Biochemist: The target is the DNA mismatch repair protein MutT, from the Patescibacteria group.

Target sequence: MTDQHIGVCVIVLDESKHKVLLGKRKNAYLAGAFGLPGGRVNLTEPLVECAVRELREETGLTAKLLRYVGVVRELQNCYNFIHFVYVCNKYSGTMETKEPEKCEGWEWYPLNSLPSDILPGHKSSLELLLNKDLLIQDLV

Starting minibinder sequence: SLDDNTKTVTVRTIAGDRILVSKIKVEIDDDDNVTLDKVTYSVDGGKEKTKEVKAKMPLSELQKLGNSPDNDVAISILAFIVMQQIKDEILKNN

Structure prediction before any mutation:
């Protein structure tokens, strides 16, 4: 039976809106690849509250404005991941690596010069940002 | 969009998928249902076709499924469900 996973990921843009926050993963699915802040939704947790919580837990940033941009489905082996994608371009706090056992550090990357090794689901989520319509993306 | 009750959902599938769903028009009607009438798709790189679907689901049910009051979340969930059903139906017939 394929496991179903529902989560959010958050595209955090800097003030210029030309850079995105990415971190290199460790001790997790596809360790060594870059990823967006995010995680699985708790049982009764609203999607937007999950996005705020995961961002704070991983980076210390408090989201002030979140915009929903779409959904990405990622099928990997026996796991089916559904990512609800949010953009955050207004936040407070000082960025820090709050889960160093899971992430080597958070850095800003230009949208026109992204690292090549980004988690497939998160790479697709960034493509949603770059398109102007609400998108549904289905990765196999 | 300027009209929050009507959205065009652009669907992108991975290269090599036999069925490419390209665009879906979804709206929230006067009775607070999320509705979708047609889907545009192609099979194996062929000509675009339109399939009448007539999918309809209460906004409140989609809000529960997505645990979100955001209409765009509800719209994306219905569109996602319809896309999967259409792909399954087309594959059975081809």
């Amino acid at each position: 039976m394929t496991d179903q996973h529902i989560g959010v990921c958050v595209i955090v843009l800097d003030e210029s809106k030309h850079k995105v926050l990415l971190g290199k993963r460790k001790n997790a699915y596809l360790a060594g690849a870059f990823g967006l802040p995010g995680g699985r939704v708790n049982l009764t947790e609203p999607l937007v509250e999950c996005a705020v919580r995961e961002l704070r837990e991983e980076t210390g940033l408090t989201a002030k404005l979140l915009r929903y941009v779409g959904v990405v489905r990622e099928l990997q082996n026996c796991y089916n991941f559904i990512h609800f994608v949010y953009v955050c371009n207004k936040y407070s706090g000082t960025m820090e690596t709050k889960e160093p056992e899971k992430c080597e550090g958070w850095e800003w990357y230009p949208l026109n010069s992204l690292p090549s090794d980004i988690l497939p689901g998160h790479k697709s989520s960034l493509e949603l940002l770059l398109n102007k319509d609400l998108l549904i993306q289905d990765l196999v | 969009s300027l009209d929050d009750n009507t959205k065009t959902v652009t669907v992108r599938t991975i290269a090599g998928d036999r069925i490419l769903v390209s665009k879906i028009k979804v709206e929230i009607d006067d009775d607070d249902n999320v509705t979708l009438d047609k889907v545009t798709y192609s099979v194996d790189g062929g000509k675009e076709k339109t399939k009448e679907v007539k999918a309809k689901m209460p906004l409140s049910e989609l809000q529960k499924l997505g645990n979100s009051p955001d209409n765009d979340v509800a719209i994306s969930i219905l569109a996602f469900i319809v896309m999967q059903q259409i792909k399954d139906e087309i594959l059975k017939n081809n």

Structural biologist: All structures and binding outcomes here are computational predictions, and none has been measured.

Biochemist: What does T13N do to the binder?

Structural biologist: It is expected to hurt. T13, in the binder's first strand, only grazes the target's D138, and with asparagine the model cannot place the binder reliably. Threonine's branched side chain suits a strand better, so the cost may lie in the binder's own shape. We keep the starting design as the parent.

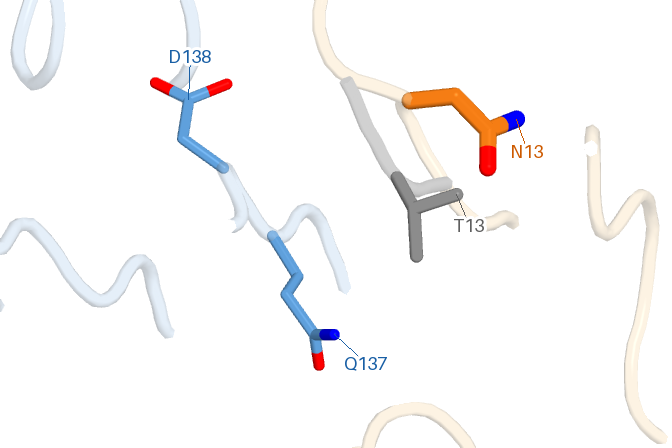
T13N beside target Q137 and D138, with the old side chain gray, the new one orange and target residues blue. Only one of the repeated predictions is pictured each time, with dashes for its possible hydrogen bonds; the text counts only contacts that most of the models share.

Biochemist: And F80N, in the binder's second helix?

Structural biologist: That mutant is less likely to bind, by the model. F80 rests against the target's R73, whereas the asparagine version has no dependable docked position. A broad ring can cover an arginine side chain in a way that a small amide probably cannot.

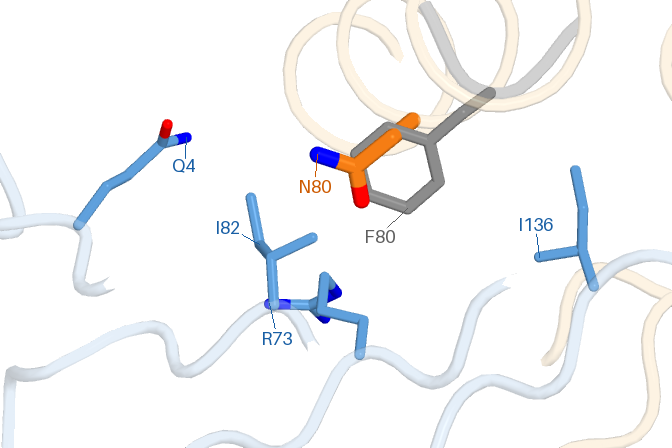
F80N with target Q4, R73, I82 and I136.

Biochemist: How does N67P fare, in the binder's loop?

Structural biologist: It is strongly favored by the calculation and becomes the parent. N67 hydrogen-bonds to the backbone of target T44 and E45 and touches P46. Proline gives up those hydrogen bonds but retains a backbone link to target L47. Elsewhere, binder R12 gains a hydrogen bond to target Q137, and binder T13 and S76 settle against target D138 and I136, while binder M83 leaves D138. Proline may stiffen the loop and adjust how the whole binder sits.

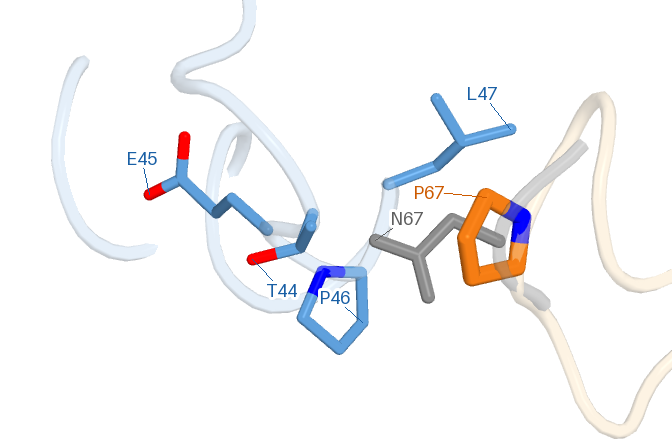
N67P with target T44, E45, P46 and L47.

Biochemist: What about V73M, in the second helix?

Structural biologist: It is expected to hurt badly. The binder's V73 nestles against the target's Y68 and F84, and methionine leaves the docking uncertain. Both side chains are hydrophobic, so I suspect the longer one simply does not fit beside those rings.

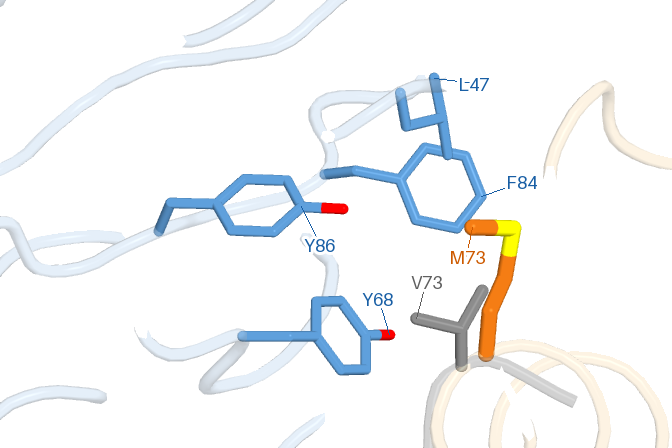
V73M with target L47, Y68, F84 and Y86.

Biochemist: One turn along the helix, what happens with S76N?

Structural biologist: The mutant is far inferior by the score. Binder S76 hydrogen-bonds to target Y68 and lies close against it, L135 and I136. With asparagine, no convincing complex emerges. An amide can hydrogen-bond too, but it probably needs more room than this spot offers.

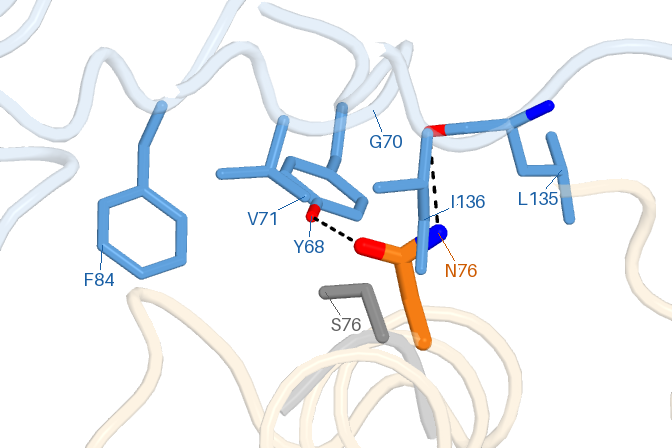
S76N with target Y68, G70, V71, F84, L135 and I136.

Biochemist: Does V11L, in the first strand, make a difference?

Structural biologist: The score is essentially unchanged. Leucine touches the target's I136 just as valine does, although binder F80 loses its contact with that residue. Either aliphatic side chain seems adequate, and the parent keeps valine.

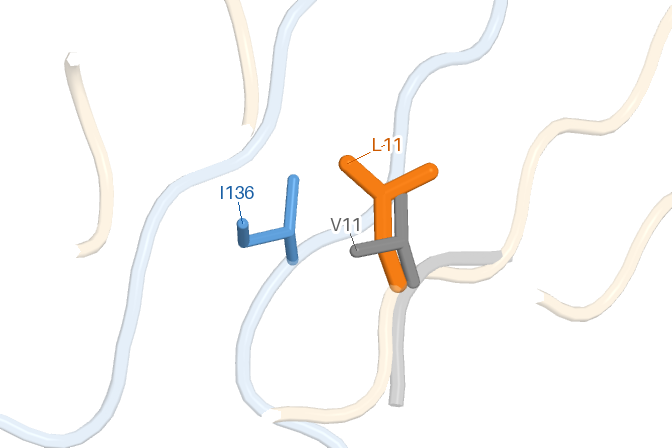
V11L with target I136.

Biochemist: What does the model make of V73A?

Structural biologist: It is much less likely to bind, by the model. Alanine still reaches target Y68 but no longer F84. Binder P67 shifts from its backbone bond with target L47 toward Y68, F84 and Y86, and binder D72 and S76 lose contact with target Y68 and I136, respectively. Taken with methionine, this suggests a space that valine fills about right.

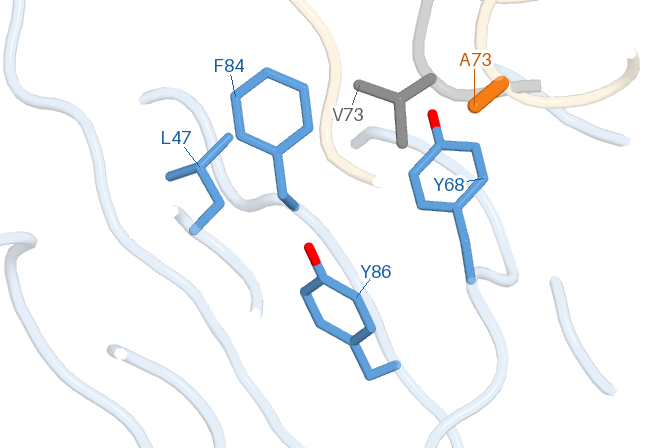
V73A with target L47, Y68, F84 and Y86.

Biochemist: And S68I, in the binder's loop?

Structural biologist: The calculation has no real preference, so serine stays. It only brushes target Y86, and isoleucine finds no lasting partner. Hydrogen bonds from binder P67 to target L47 and from binder K87 to the backbone of target V140 disappear, without an evident cost.

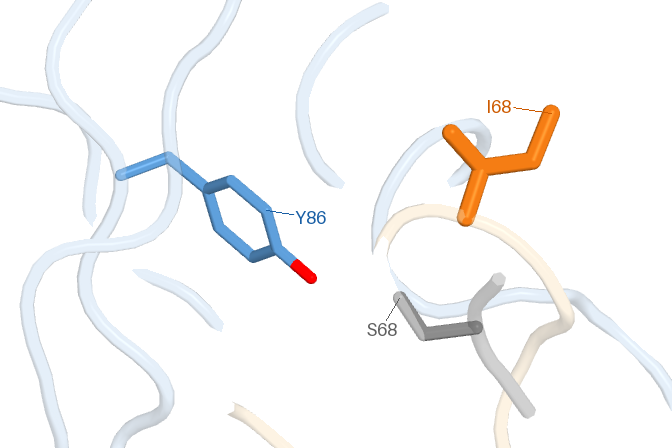
S68I with target Y86.

Biochemist: What comes of A15N, in the first strand?

Structural biologist: It is heavily disfavored by the calculation. Binder A15 has no consistent contact with the target, yet the mutant cannot be docked with confidence. The contacts do not explain this; perhaps asparagine disturbs the binder's own strand.

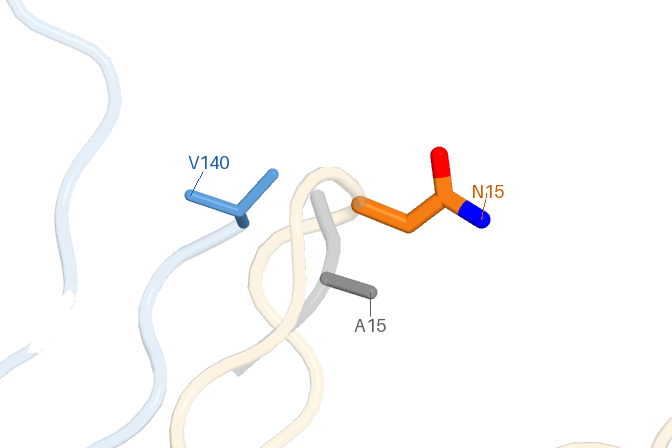
A15N near target V140, with the mutant laid onto the parent's pose.

Biochemist: How about P69L, back in the loop?

Structural biologist: This change is expected to help, and we carry it forward. Binder P69 makes no steady contact, and leucine only skims target L47. Binder I14 gains backbone hydrogen bonding with target V140, while the salt bridge from binder R12 to target E127 goes, along with binder P67's bond to L47 and binder S76's contact with I136. That mixed exchange gives no clear explanation, though removing a proline may let the loop relax.

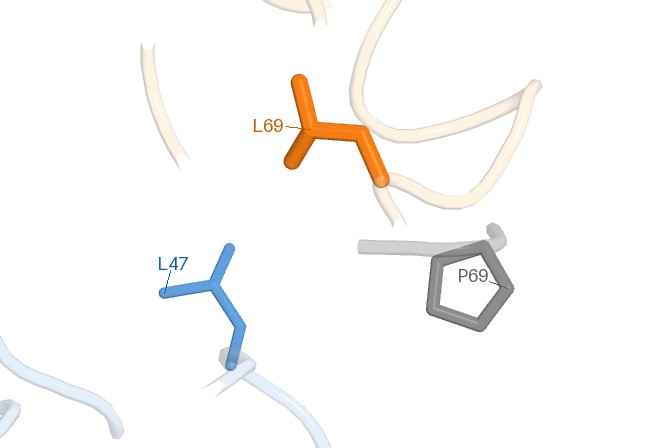
P69L near target L47, with the old binder laid onto the new pose.

Biochemist: What is the result for F80E?

Structural biologist: It is far inferior by the score. In this parent, binder F80 spans target R73, I136 and D138. Glutamate might seem a natural partner for arginine, but it hardly reaches R73, which binder Q84 now contacts. As with asparagine, losing the broad nonpolar surface is the likely problem, and a negative charge near D138 may add to it.

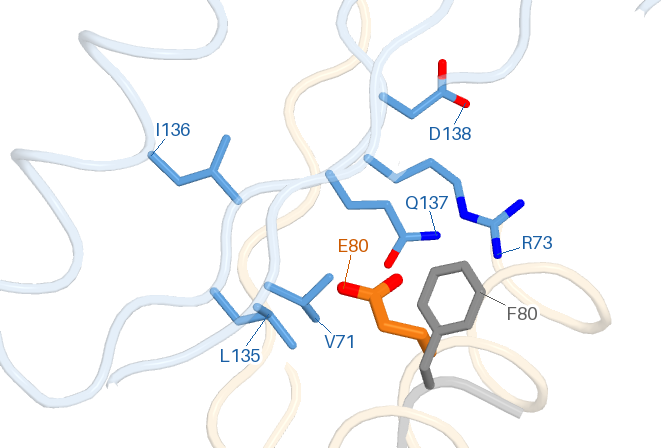
F80E with target V71, R73, L135, I136, Q137 and D138.

Biochemist: And P67N, which restores the starting residue?

Structural biologist: It is more likely to bind, by the model, and becomes the parent. With L69 present, binder P67 merely leans on target T44, E45 and P46. Asparagine hydrogen-bonds to the T44 and E45 backbone, touches P46 and recovers the backbone link to L47. The preference at binder position 67 thus reverses once position 69 changes, presumably because the two shape the loop together.

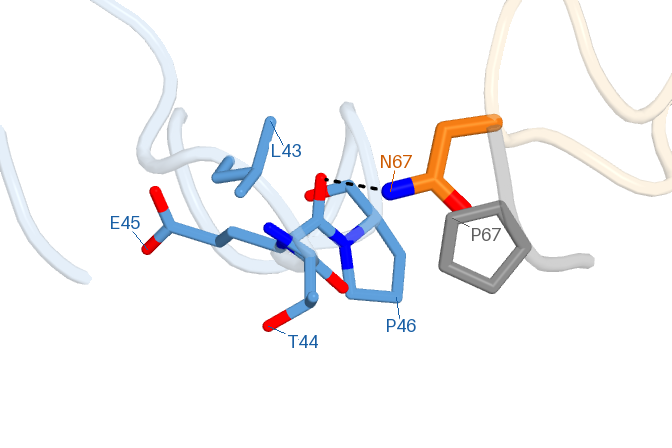
P67N with target L43, T44, E45 and P46.

Biochemist: Where does S76I land?

Structural biologist: It is expected to hurt a great deal. Binder S76 touches and hydrogen-bonds to target Y68, while the isoleucine mutant finds no reliable binding arrangement. Polar asparagine and nonpolar isoleucine both fare badly, which points to crowding.

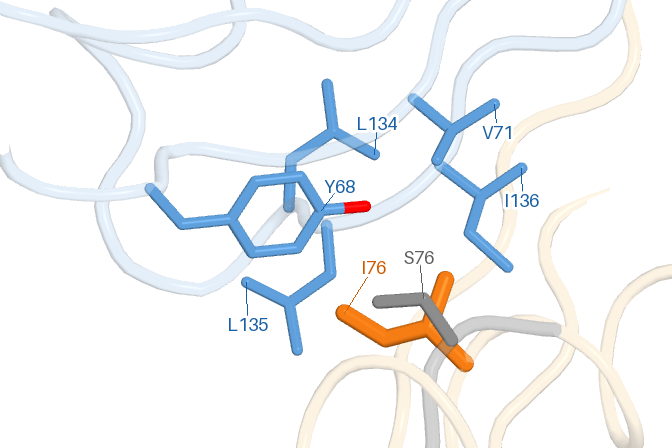
S76I with target Y68, V71, L134, L135 and I136.

Biochemist: What does G66Y do in the loop?

Structural biologist: It is superior by the score, so tyrosine joins the parent. Binder G66 makes only glancing contact with target L47, whereas the ring lies against target I6 and F84. Binder N67 and S68 also gain packing with target E45 and L47, respectively. The ring appears to cover a hydrophobic patch that glycine leaves unused.

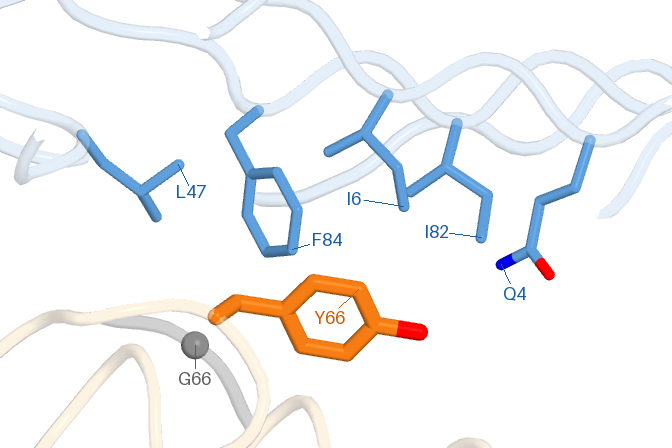
G66Y with target Q4, I6, L47, I82 and F84.

Biochemist: And S76G?

Structural biologist: The calculation disfavors it, though less severely than the larger replacements. Glycine loses serine's hydrogen bond to target Y68 and only grazes L135 and I136. Binder V73 also loses target F84, and new contacts from binder V9 to target I136 and binder T10 to the D133 backbone do not compensate. Serine seems to offer both small size and a useful hydroxyl, and glycine may also loosen the helix.

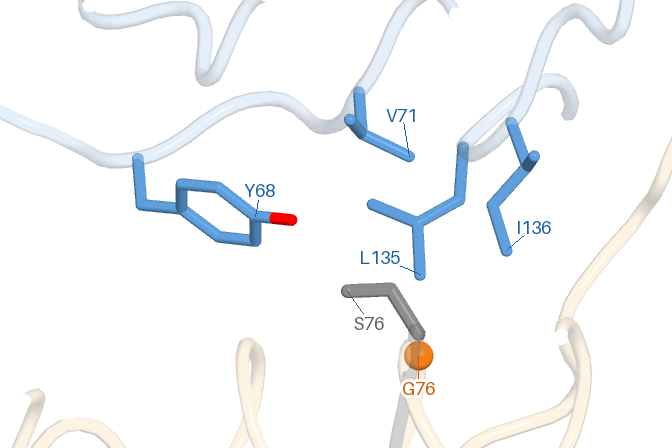
S76G with target Y68, V71, L135 and I136.

Biochemist: How does the binder take S68Y?

Structural biologist: It is less likely to bind, by the model. Binder S68 now rests on target L47, but tyrosine makes no persistent contact. L47 also loses its backbone bond with binder N67 and its packing with binder V73. Isoleucine was neutral in an earlier parent, so the cost may reflect the bigger ring or serine's new role.

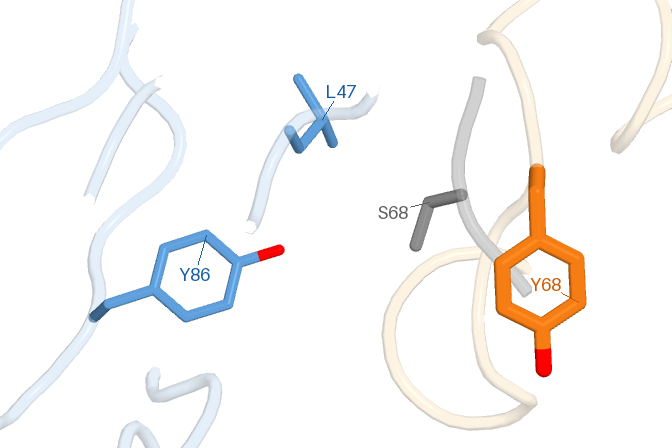
S68Y with target L47 and Y86.

Biochemist: What about V9T, in the first strand?

Structural biologist: It is strongly disfavored by the calculation. Binder V9 lies against target L135, and threonine loses that contact despite its similar shape. Binder T10 loses its backbone bonds to target L135 and I136, and binder R12 its salt bridge to E127, which this parent has regained. Fresh contacts from binder Y66, F80 and K87 do not offset this. Swapping a methyl for a hydroxyl probably unseats this end of the strand.

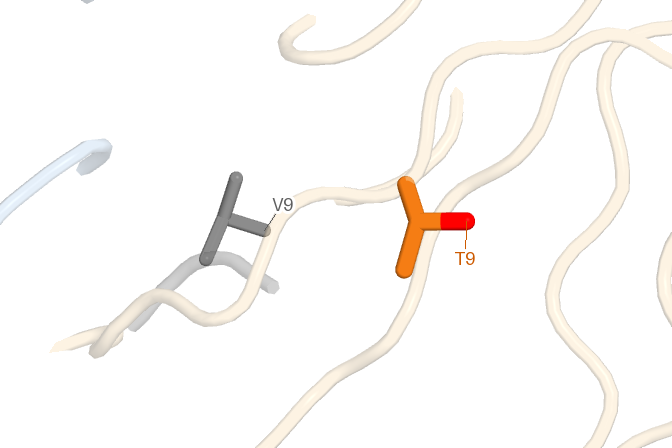
V9T, with the old binder laid onto the new pose and no target residue near enough to draw.

Biochemist: Does D72Y, in the second helix, matter?

Structural biologist: It is about level by the score, and aspartate stays. Both side chains touch the target's Y68, although with tyrosine binder V73 loses target L47. Neither the charge nor a ring seems decisive here.

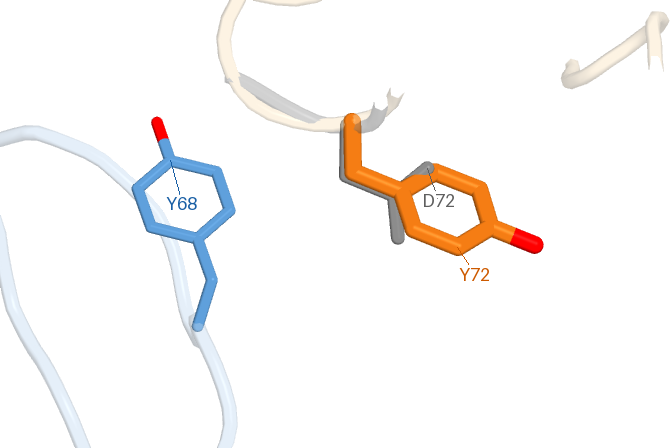
D72Y with target Y68.

Biochemist: And Y66F?

Structural biologist: It is expected neither to help nor to hurt, so the parent keeps tyrosine. Phenylalanine still covers target I6 and F84 and adds L47, while binder V73 loses F84. The ring, rather than the hydroxyl, appears to supply the benefit.

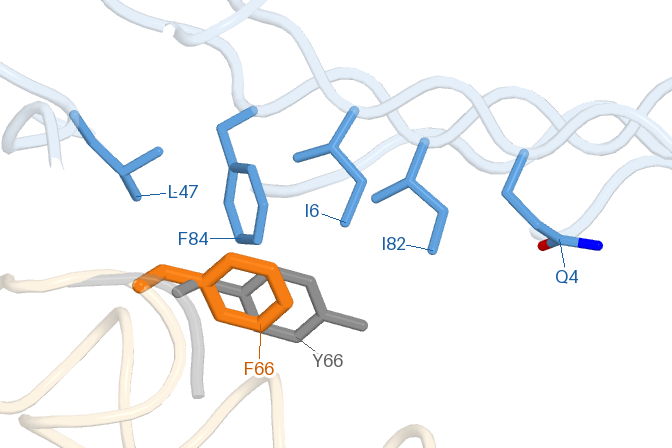
Y66F with target Q4, I6, L47, I82 and F84.

Biochemist: Which design comes out best overall?

Structural biologist: The one carrying G66Y and P69L, with position 67 back at asparagine. It is far superior to the start by the score, and its interface is predicted with confidence.

Final sequence: SLDDNTKTVTVRTIAGDRILVSKIKVEIDDDDNVTLDKVTYSVDGGKEKTKEVKAKMPLSELQKLYNSLDNDVAISILAFIVMQQIKDEILKNN

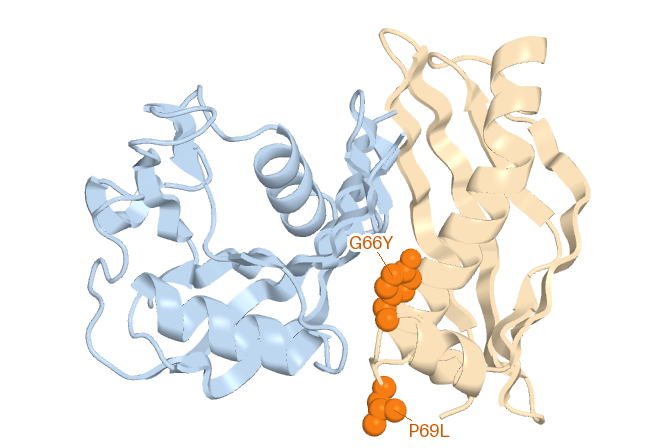
The final complex, with the target pale blue, the binder pale orange and side chains that differ from the start as orange spheres.

Biochemist: So what does this target want from a binder?

Structural biologist: The predictions favor a strand that pairs, through the backbone of binder T10, R12 and I14, with the target's end segment from D133 to V140. Along it, they prefer nonpolar valine at binder position 9 against target L135, and accept valine or leucine at 11 against I136. Binder R12 adds a salt bridge to target E127 and a hydrogen bond to Q137.

In the helix, they favor close fits: valine at binder position 73 against target L47, Y68 and F84, serine at 76 bonding to target Y68, and phenylalanine at 80 over target R73 and I136. Binder Q84 and K87 provide polar partners for target D138, though neither is varied here.

In the loop, they favor an aromatic ring at binder position 66 over target I6 and F84, and leucine at 69 together with asparagine at 67, which bonds to the target backbone at T44 and L47.

The binder changes they argue against are threonine at 9, asparagine at 13 or 15, tyrosine at 68, a longer or shorter side chain at 73, added bulk or a lost hydroxyl at 76, and a polar or acidic replacement for the ring at 80.